The target was the type-F conjugative transfer system protein from Legionella.

Target sequence: MKRLFGAVISMSLCCTCSAKSLGVLGHTFPVKEKSLLVLISERVQMMQKDGQWEDLERRWKDKVSSRVLRPSPLNLMRAKQNETHYYLPEAIAYKDILNDKGEVIVSKGTRVNALSQLPSYSPVWLFINFDDPAQQRFAQRIIQKHPEVDVILTGGNVAEAEQQTNQPIYFDQEARITAKLKINHVPALVTRINDSLKIEELVIGENGHAL

Starting minibinder: MARYSDEDVRELRELMKAKGLTAQELLNAFFGPVDPVDDDDDDDDEAIERYMRYLEIAYLVSF

A model of the two together, with the target as the first chain:
């Protein structure tokens, strides 16, 4: 695990990947979107600098030893009122982040926003409890409207959901995603607005329609 | 970003080989231990795309 992103430093093109002439009035230059792999590597370097990586590795080792075979439900209740909030995926580098040549790839004080680095990224994430038939019906409606949707379970059987929906189904183990997004009720729909994630907790009827 | 290109998938596989990591180990680093998927699927394009979707989510919520 400690060698997870050792090659991250070799991907140090992030500091120089744009040919920018900012401040040139009336001119635009092609903006090249960094690959997701480069962005993940840069984020791991930031997390290593502030010690978050070692904490993740320790928790991983503890869980592997216990051999968790079936994820526990998160017990998120149905929304009783529609609610909207936002998550800003942004961090400030409080140290210079260097590649393995000692070159600065992220300067201290730089505001790094995940979505601004992915201008064409347009996610649709749906969080549901699959043990709730109304939420199953709601998910089918969302899949019809947004075939690109990622369905993430907070409860229920993943294999059964994959069979019913005929698509990959994900699970938020130990509330790692919903806790960060401050999702307290399901179904919840996550989309992009500008450089933020928009989170909507939705009231639904028993037929799966949004109210 | 809807789909990963064949080149993106290939680059991830090369990184995993260079670091001696499976896709499961990379995912565990972001989320902690999750239920294992079929261990033979780590080299499968479908398995890699599934793990890259989890990594995409992990990236966004790591901030």
């Amino acid at each position: 695990m400690k060698r997870l992103f050792g090659a991250v430093i070799s991907m140090s093109l992030c500091c120089t990947c744009s040919a920018k002439s900012l401040g040139v009035l009336g001119h635009t230059f092609p903006v090249k979107e960094k690959s997701l792999l480069v962005l993940i590597s840069e984020r791991v370097q930031m997390m290593q600098k502030d010690g978050q990586w070692e904490d993740l590795e320790r928790r991983w080792k503890d869980k592997v030893s216990s051999r968790v075979l079936r994820p526990s439900p998160l017990n998120l209740m149905r929304a009783k009122q529609n609610e909207t909030h936002y998550y800003l995926p942004e961090a400030i580098a409080y140290k210079d982040i260097l590649n393995d040549k000692g070159e600065v790839i992220v300067s201290k004080g730089t505001r790094v926003n995940a979505l601004s680095q992915l201008p064409s990224y347009s996610p649709v994430w749906l969080f549901i409890n699959f043990d709730d038939p109304a939420q199953q019906r709601f998910a089918q409606r969302i899949i019809q409207k947004h075939p690109e949707v990622d369905v993430i379970l907070t409860g229920g059987n993943v294999a059964e959901a994959e069979q019913q929906t005929n698509q990959p189904i994900y699970f938020d183990q130990e509330a790692r995603i919903t806790a960060k997004l401050k999702i307290n009720h399901v179904p919840a729909l996550v989309t992009r607005i500008n450089d933020s994630l928009k989170i909507e907790e939705l009231v639904i009827g028993e037929n799966g329609h949004a109210l | 970003m809807a789909r990963y290109s064949d080149e993106d998938v290939r680059e991830l596989r090369e990184l995993m080989k260079a670091k001696g990591l499976t896709a499961q180990e990379l995912l565990n680093a972001f989320f902690g231990p999750v239920d294992p998927v079929d261990d033979d699927d780590d080299d499968d394009d479908e398995a890699i795309e599934r793990y890259m979707r989890y990594l995409e989510i992990a990236y966004l919520v790591s901030f």

Every structure and binding outcome described here was predicted by computation, and none was measured.

The first round made N28Y+F63Y in the binder. N28, in helix 2, had rested on target W60, while the C-terminal F63 lay among target R43, P89, E90, A91, V112 and A114. The pair underperformed the starting design in silico and could not be placed reliably. A hydroxyl may have suited the partly nonpolar F63 site poorly, though either tyrosine could have been responsible.

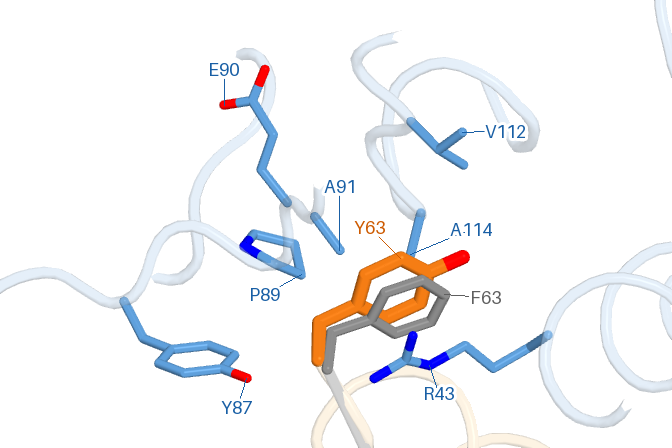
F63Y among target R43, P89, A91 and V112, with the old side chain gray, the new one orange and target residues blue. These views use one predicted model apiece and draw its polar contacts as dashes; some don't hold up in repeat predictions, and the text doesn't count them.

Next came A18I+V61F. A18, in helix 1, had no consistent partner, and V61, in helix 3, packed against target W125 and L181. This was predicted to weaken binding, and the pose became uncertain. A phenyl ring may have crowded a space that fitted valine.

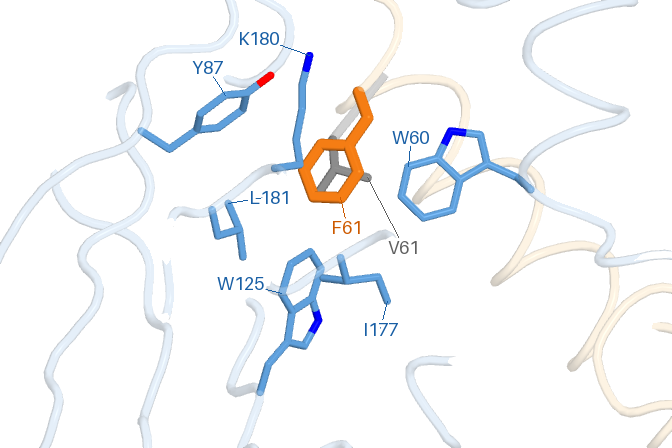
V61F beside target W125, I177 and L181.

Y59P+L60M changed neighbors in helix 3. Y59 had contacted target L36, L39, I40, R43 and A114 and hydrogen-bonded to Q117; L60 sat against target P89, L115, Y121 and W125. The variant underperformed badly in silico, with no dependable pose. Proline probably cost both the ring's broad contact and the helix's regularity, obscuring any effect of methionine.

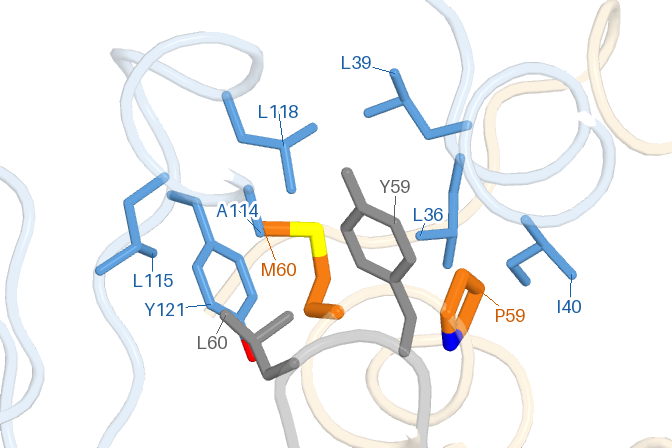
Y59P+L60M on the earlier pose, near target L36, I40, L115 and Y121.

A18E+F31Y revisited the unengaged A18 and altered F31, which leaned from helix 2 onto target I177. Predicted binding was essentially unchanged, so the starting sequence remained the working design. In a shifted pose, Y31 kept that contact and added packing and a backbone hydrogen bond with target R176. E18 approached the like-charged target D100, perhaps offsetting the gain.

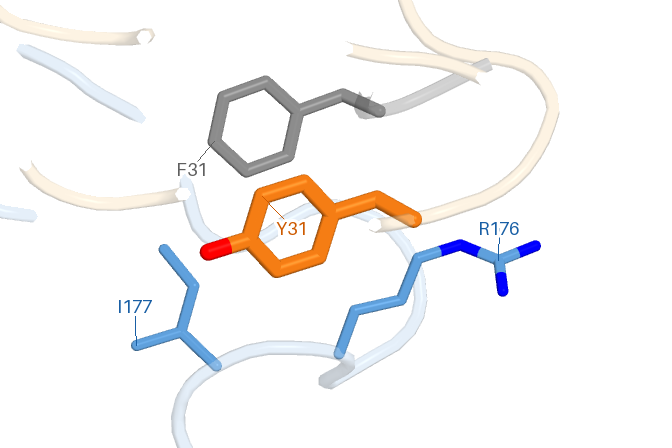
F31Y with target R176 and I177.

The fifth round paired R50M+F63Y. R50, in helix 3, had formed a salt bridge with target E162, hydrogen-bonded to the I169 backbone and packed on Y170; F63 occupied its site by target P89 and V112. Binding was predicted to weaken sharply, and no convincing complex emerged. Methionine could supply neither of arginine's polar interactions, a likely cost, although F63Y had already featured in one loss.

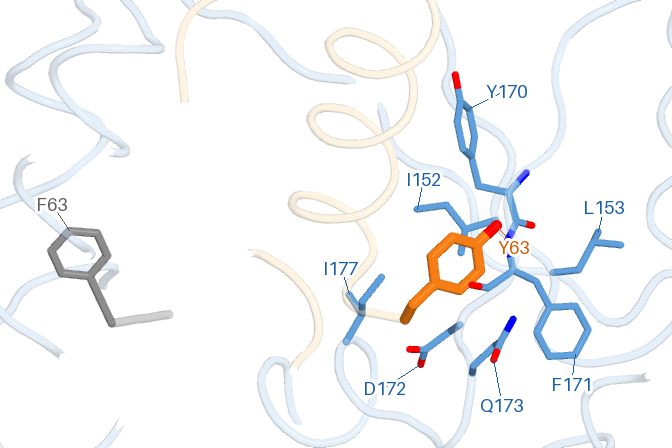
The F63Y-containing variant on the earlier pose, with target Y170, F171, Q173 and I177.

L26I+A29L fell in helix 2, where L26 had no regular contact and A29 touched target W53. The pair performed on a par with the working design in silico and was set aside. The pose moved: L29 met target W60, binder M52 reached target L37, and the F63 backbone hydrogen-bonded to target Y87. I26 stayed unengaged, and the rearrangement apparently brought no net benefit.

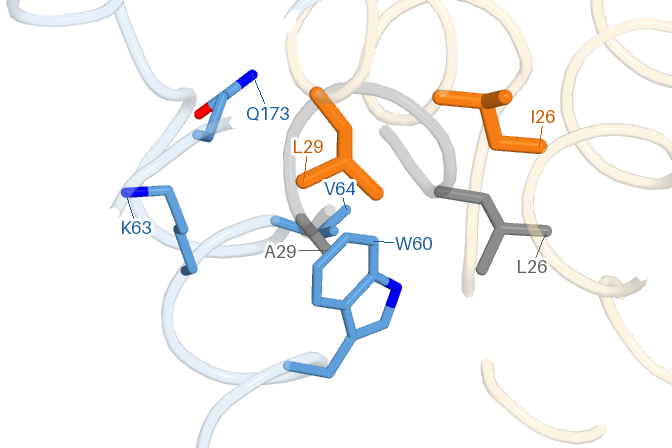
L26I+A29L, with the old binder laid onto the new pose, near target W60, K63 and V64.

In F31Q+L55F, the residues replaced were F31, against target I177, and L55 of helix 3, which only grazed target I40. The prediction was for weaker binding, without a settled pose. Since tyrosine had been tolerated at 31, losing the aromatic ring was a plausible cause, but so was the added bulk at 55.

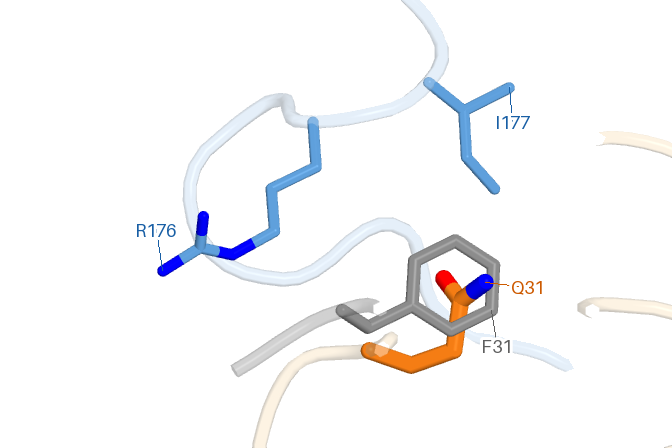
F31Q on the earlier pose, with target R176 and I177.

Round eight tried L21I+L60P. L21 was a loop residue without a steady partner, whereas L60 nestled among target P89, L115, Y121 and W125. This variant underperformed by a wide margin in silico and had no trustworthy placement. Proline was the likelier culprit, since it removed a well-packed leucine and could distort the end of helix 3.

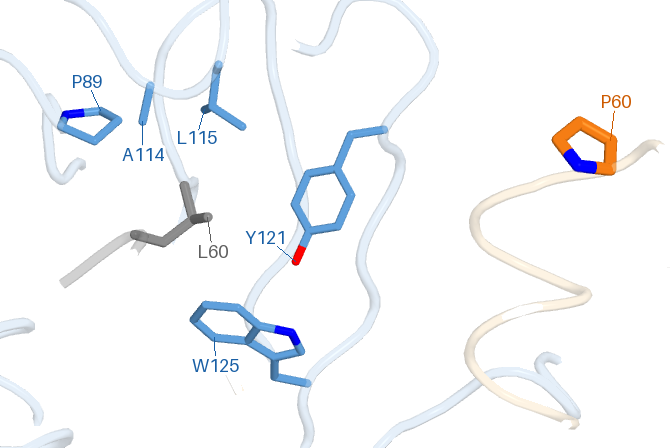
L60P on the earlier pose, among target P89, L115, Y121 and W125.

L26Y+F63W enlarged both the unengaged L26 and F63, the ring beside target P89, A91 and V112. Binding was predicted to stay about level, and neither substitution was kept. With the pose shifted, Y26 reached target I40, V44 and W53. W63 retained phenylalanine's partners, added target M46 and made backbone hydrogen bonds to target Y87 and K180. The site seemed to have room for a larger ring, though the extra contacts bought no advantage.

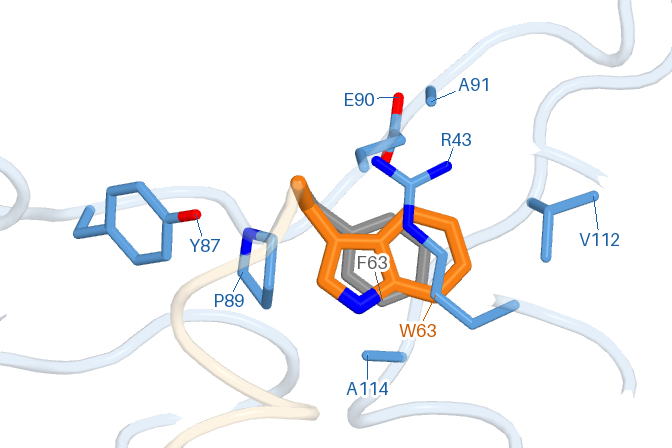
F63W among target R43, Y87, P89, A91 and V112.

K19Q+R50P followed, replacing K19 in helix 1, which made no lasting contact, and R50, the partner of target E162. A large weakening of binding was predicted, and the binder found no reliable position. Proline probably did double damage, removing the salt bridge and interrupting helix 3.

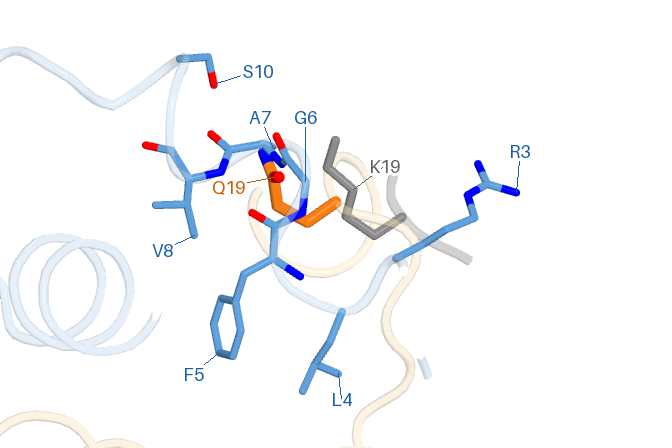
K19Q on the earlier pose, near target R3, L4 and F5.

R53N+Y59V lay in helix 3. R53 had formed a salt bridge with target D150 and packed on Y170, and Y59 spanned the surface from target L36 to A114. The pair underperformed in silico, leaving the pose unresolved. Asparagine lacked the charge and valine the reach and hydroxyl, so either might have explained it.

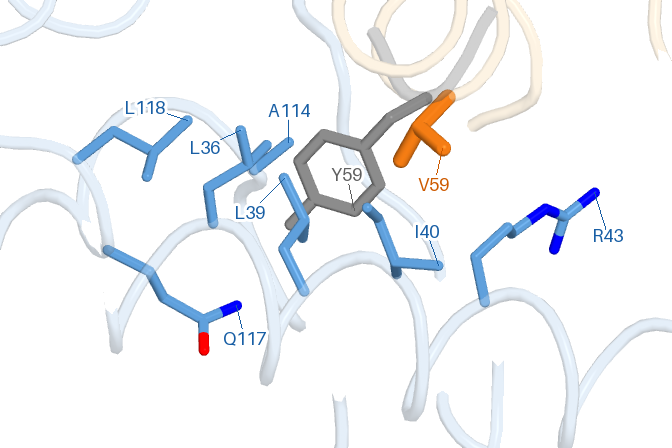
Y59V near target L36, I40, R43, A114 and Q117.

Round twelve introduced F30L+S62Q. F30, in helix 2, had no stable contact, while S62, ending helix 3, hydrogen-bonded to target R43 through both backbone and side chain. The substitutions were predicted to weaken binding severely, and no clear pose remained. Glutamine may have been too long for serine's close geometry, or F30 may have supported the binder's own fold.

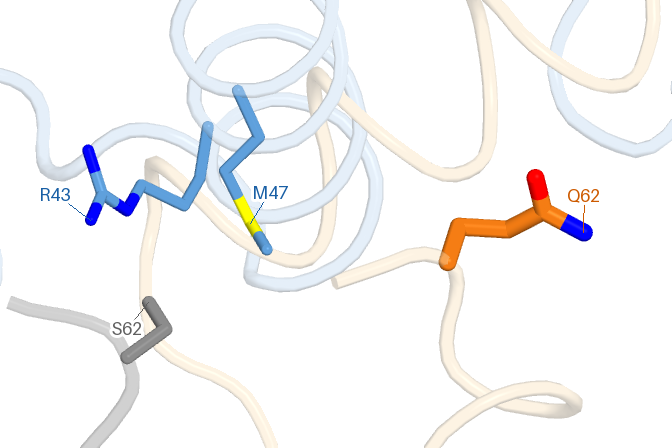
S62Q on the earlier pose, beside target R43 and M47.

R50Q+E56D shortened two side chains in helix 3. R50 had paired with target E162; E56 packed on target L36 and Y121 and hydrogen-bonded to the latter, despite lying near the acidic target D150. In silico the variant underperformed and could not be positioned with confidence. Every replacement of R50 had removed its charge and accompanied a loss, suggesting that the salt bridge mattered, though aspartate might also have fallen short of target Y121.

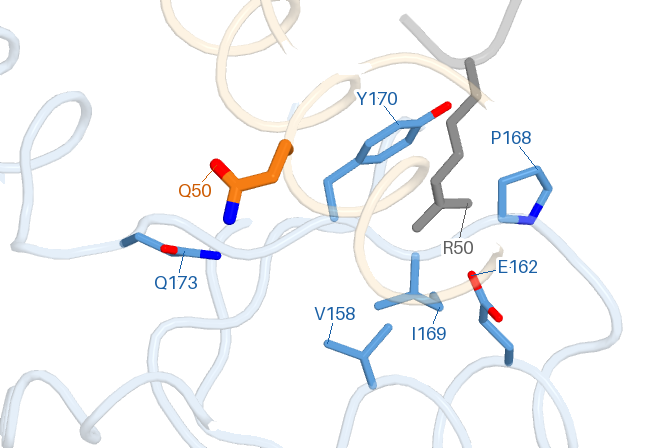
R50Q on the earlier pose, near target E162, I169 and Y170.

L12E+F63K put charges in place of L12, which touched target L37 from helix 1, and F63, by target P89 and V112. Weaker binding was predicted, with the complex poorly defined. Both substitutions probably sacrificed hydrophobic packing, and lysine may also have been repelled by target R43. The starting sequence was still the working design.

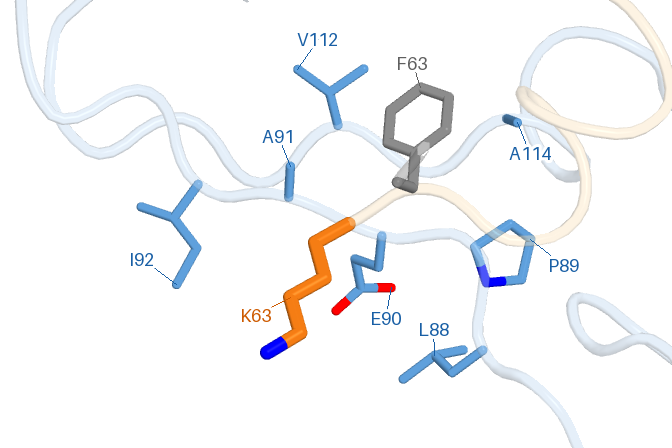
F63K on the earlier pose, among target P89, E90, A91 and V112.

L12F+L15Y replaced the two helix 1 leucines that packed against target L37. The pair strongly outperformed the working design in silico and took its place. Both rings still met target L37, but the pose shifted. Binder P36 gained target R67, and R50 added packing on target P168 and a backbone hydrogen bond to Y170, while R53 lost its packing on target D150 and Y170. The broader aromatic faces may have reseated the binder, although the contacts did not readily explain so large a gain, and neither substitution was tested alone.

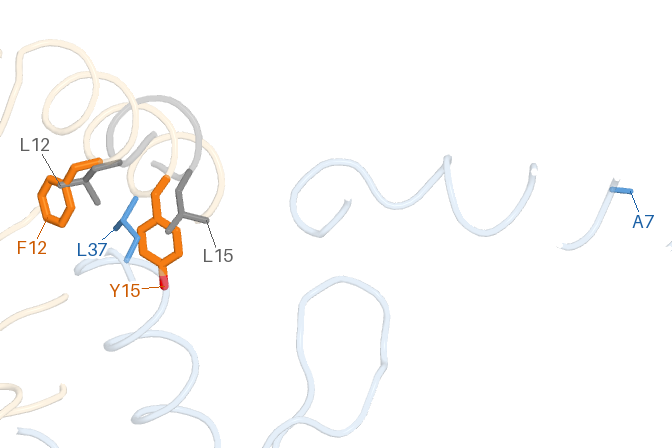
L12F+L15Y with target A7 and L37.

L21I+V37I changed two loop residues of this new working design. L21 now brushed target E57 and K61, and V37 had no consistent partner. The substitutions were predicted to strengthen binding, and both were carried forward. I21 packed on target W60 and I37 on target Y170. Nearby, binder G32 and V34 engaged target R176, and P33 met target D62. Branched hydrophobic side chains against aromatic surfaces may have steadied both loops. The result also suggested that proline had driven the loss with L21I+L60P.

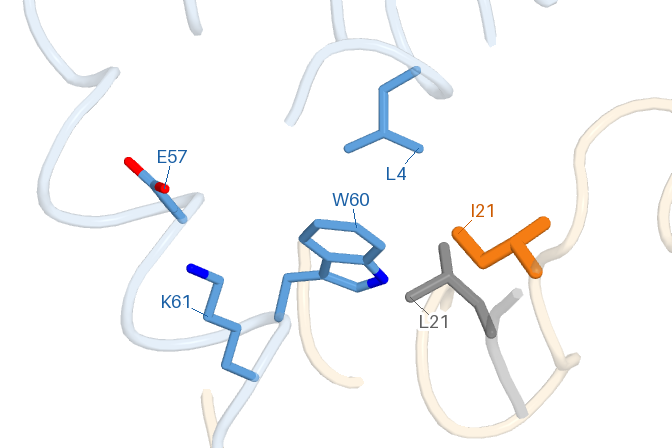
L21I beside target E57, W60 and K61.

P36L+D39A altered the loop before helix 3, where P36 packed on target V64 and S66, and D39 formed a salt bridge with target R67. This pair underperformed the working design in silico and was dropped. L36 made a backbone hydrogen bond with target V68, but A39 barely reached target R67. Binder I37 gained target V158, yet D38 approached the like-charged target E162, and P33, D35 and Y54 each lost a packing contact. Giving up the salt bridge and proline's rigidity probably let the loop settle less favorably.

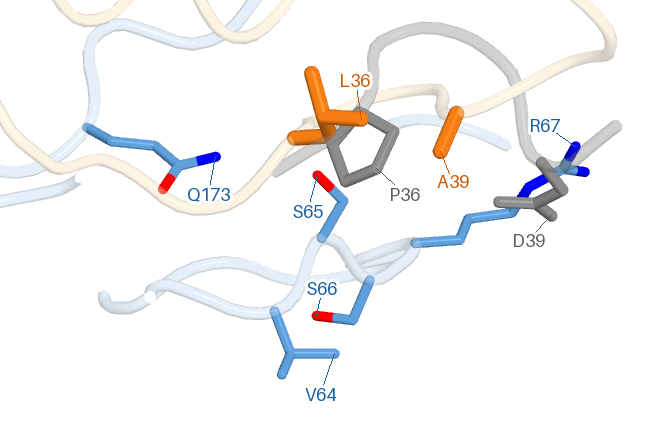
P36L+D39A near target V64, S66 and R67.

The best design overall carried L12F+L15Y+L21I+V37I and far outperformed the starting design in silico, with a confidently predicted interface.

Final minibinder: MARYSDEDVREFREYMKAKGITAQELLNAFFGPVDPIDDDDDDDDEAIERYMRYLEIAYLVSF

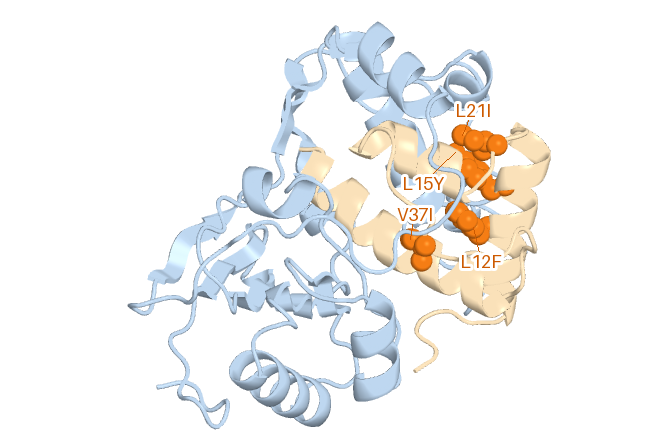
The final complex, with the target pale blue, the binder pale orange and the side chains that differ from the start as orange spheres.

Substitutions always came in pairs, so preferences at single positions remained inferences. The predictions favored an intact helix 3 as the core: Y59 across target L36–R43, aliphatic I57, L60 and V61 around target W125, a small polar S62 at target R43, and phenylalanine or tryptophan at 63. They favored matched charges, with binder R50 at target E162, R53 at target D150 and D39 at target R67. Around that core, they favored aromatics at binder 12 and 15 against target L37, a ring at 31 by target I177, and isoleucines at 21 and 37 against target W60 and Y170. The changes to avoid were prolines in helix 3, lost salt bridges, charges at hydrophobic contacts and, more tentatively, extra bulk at 61 or 62 and tyrosine at 63.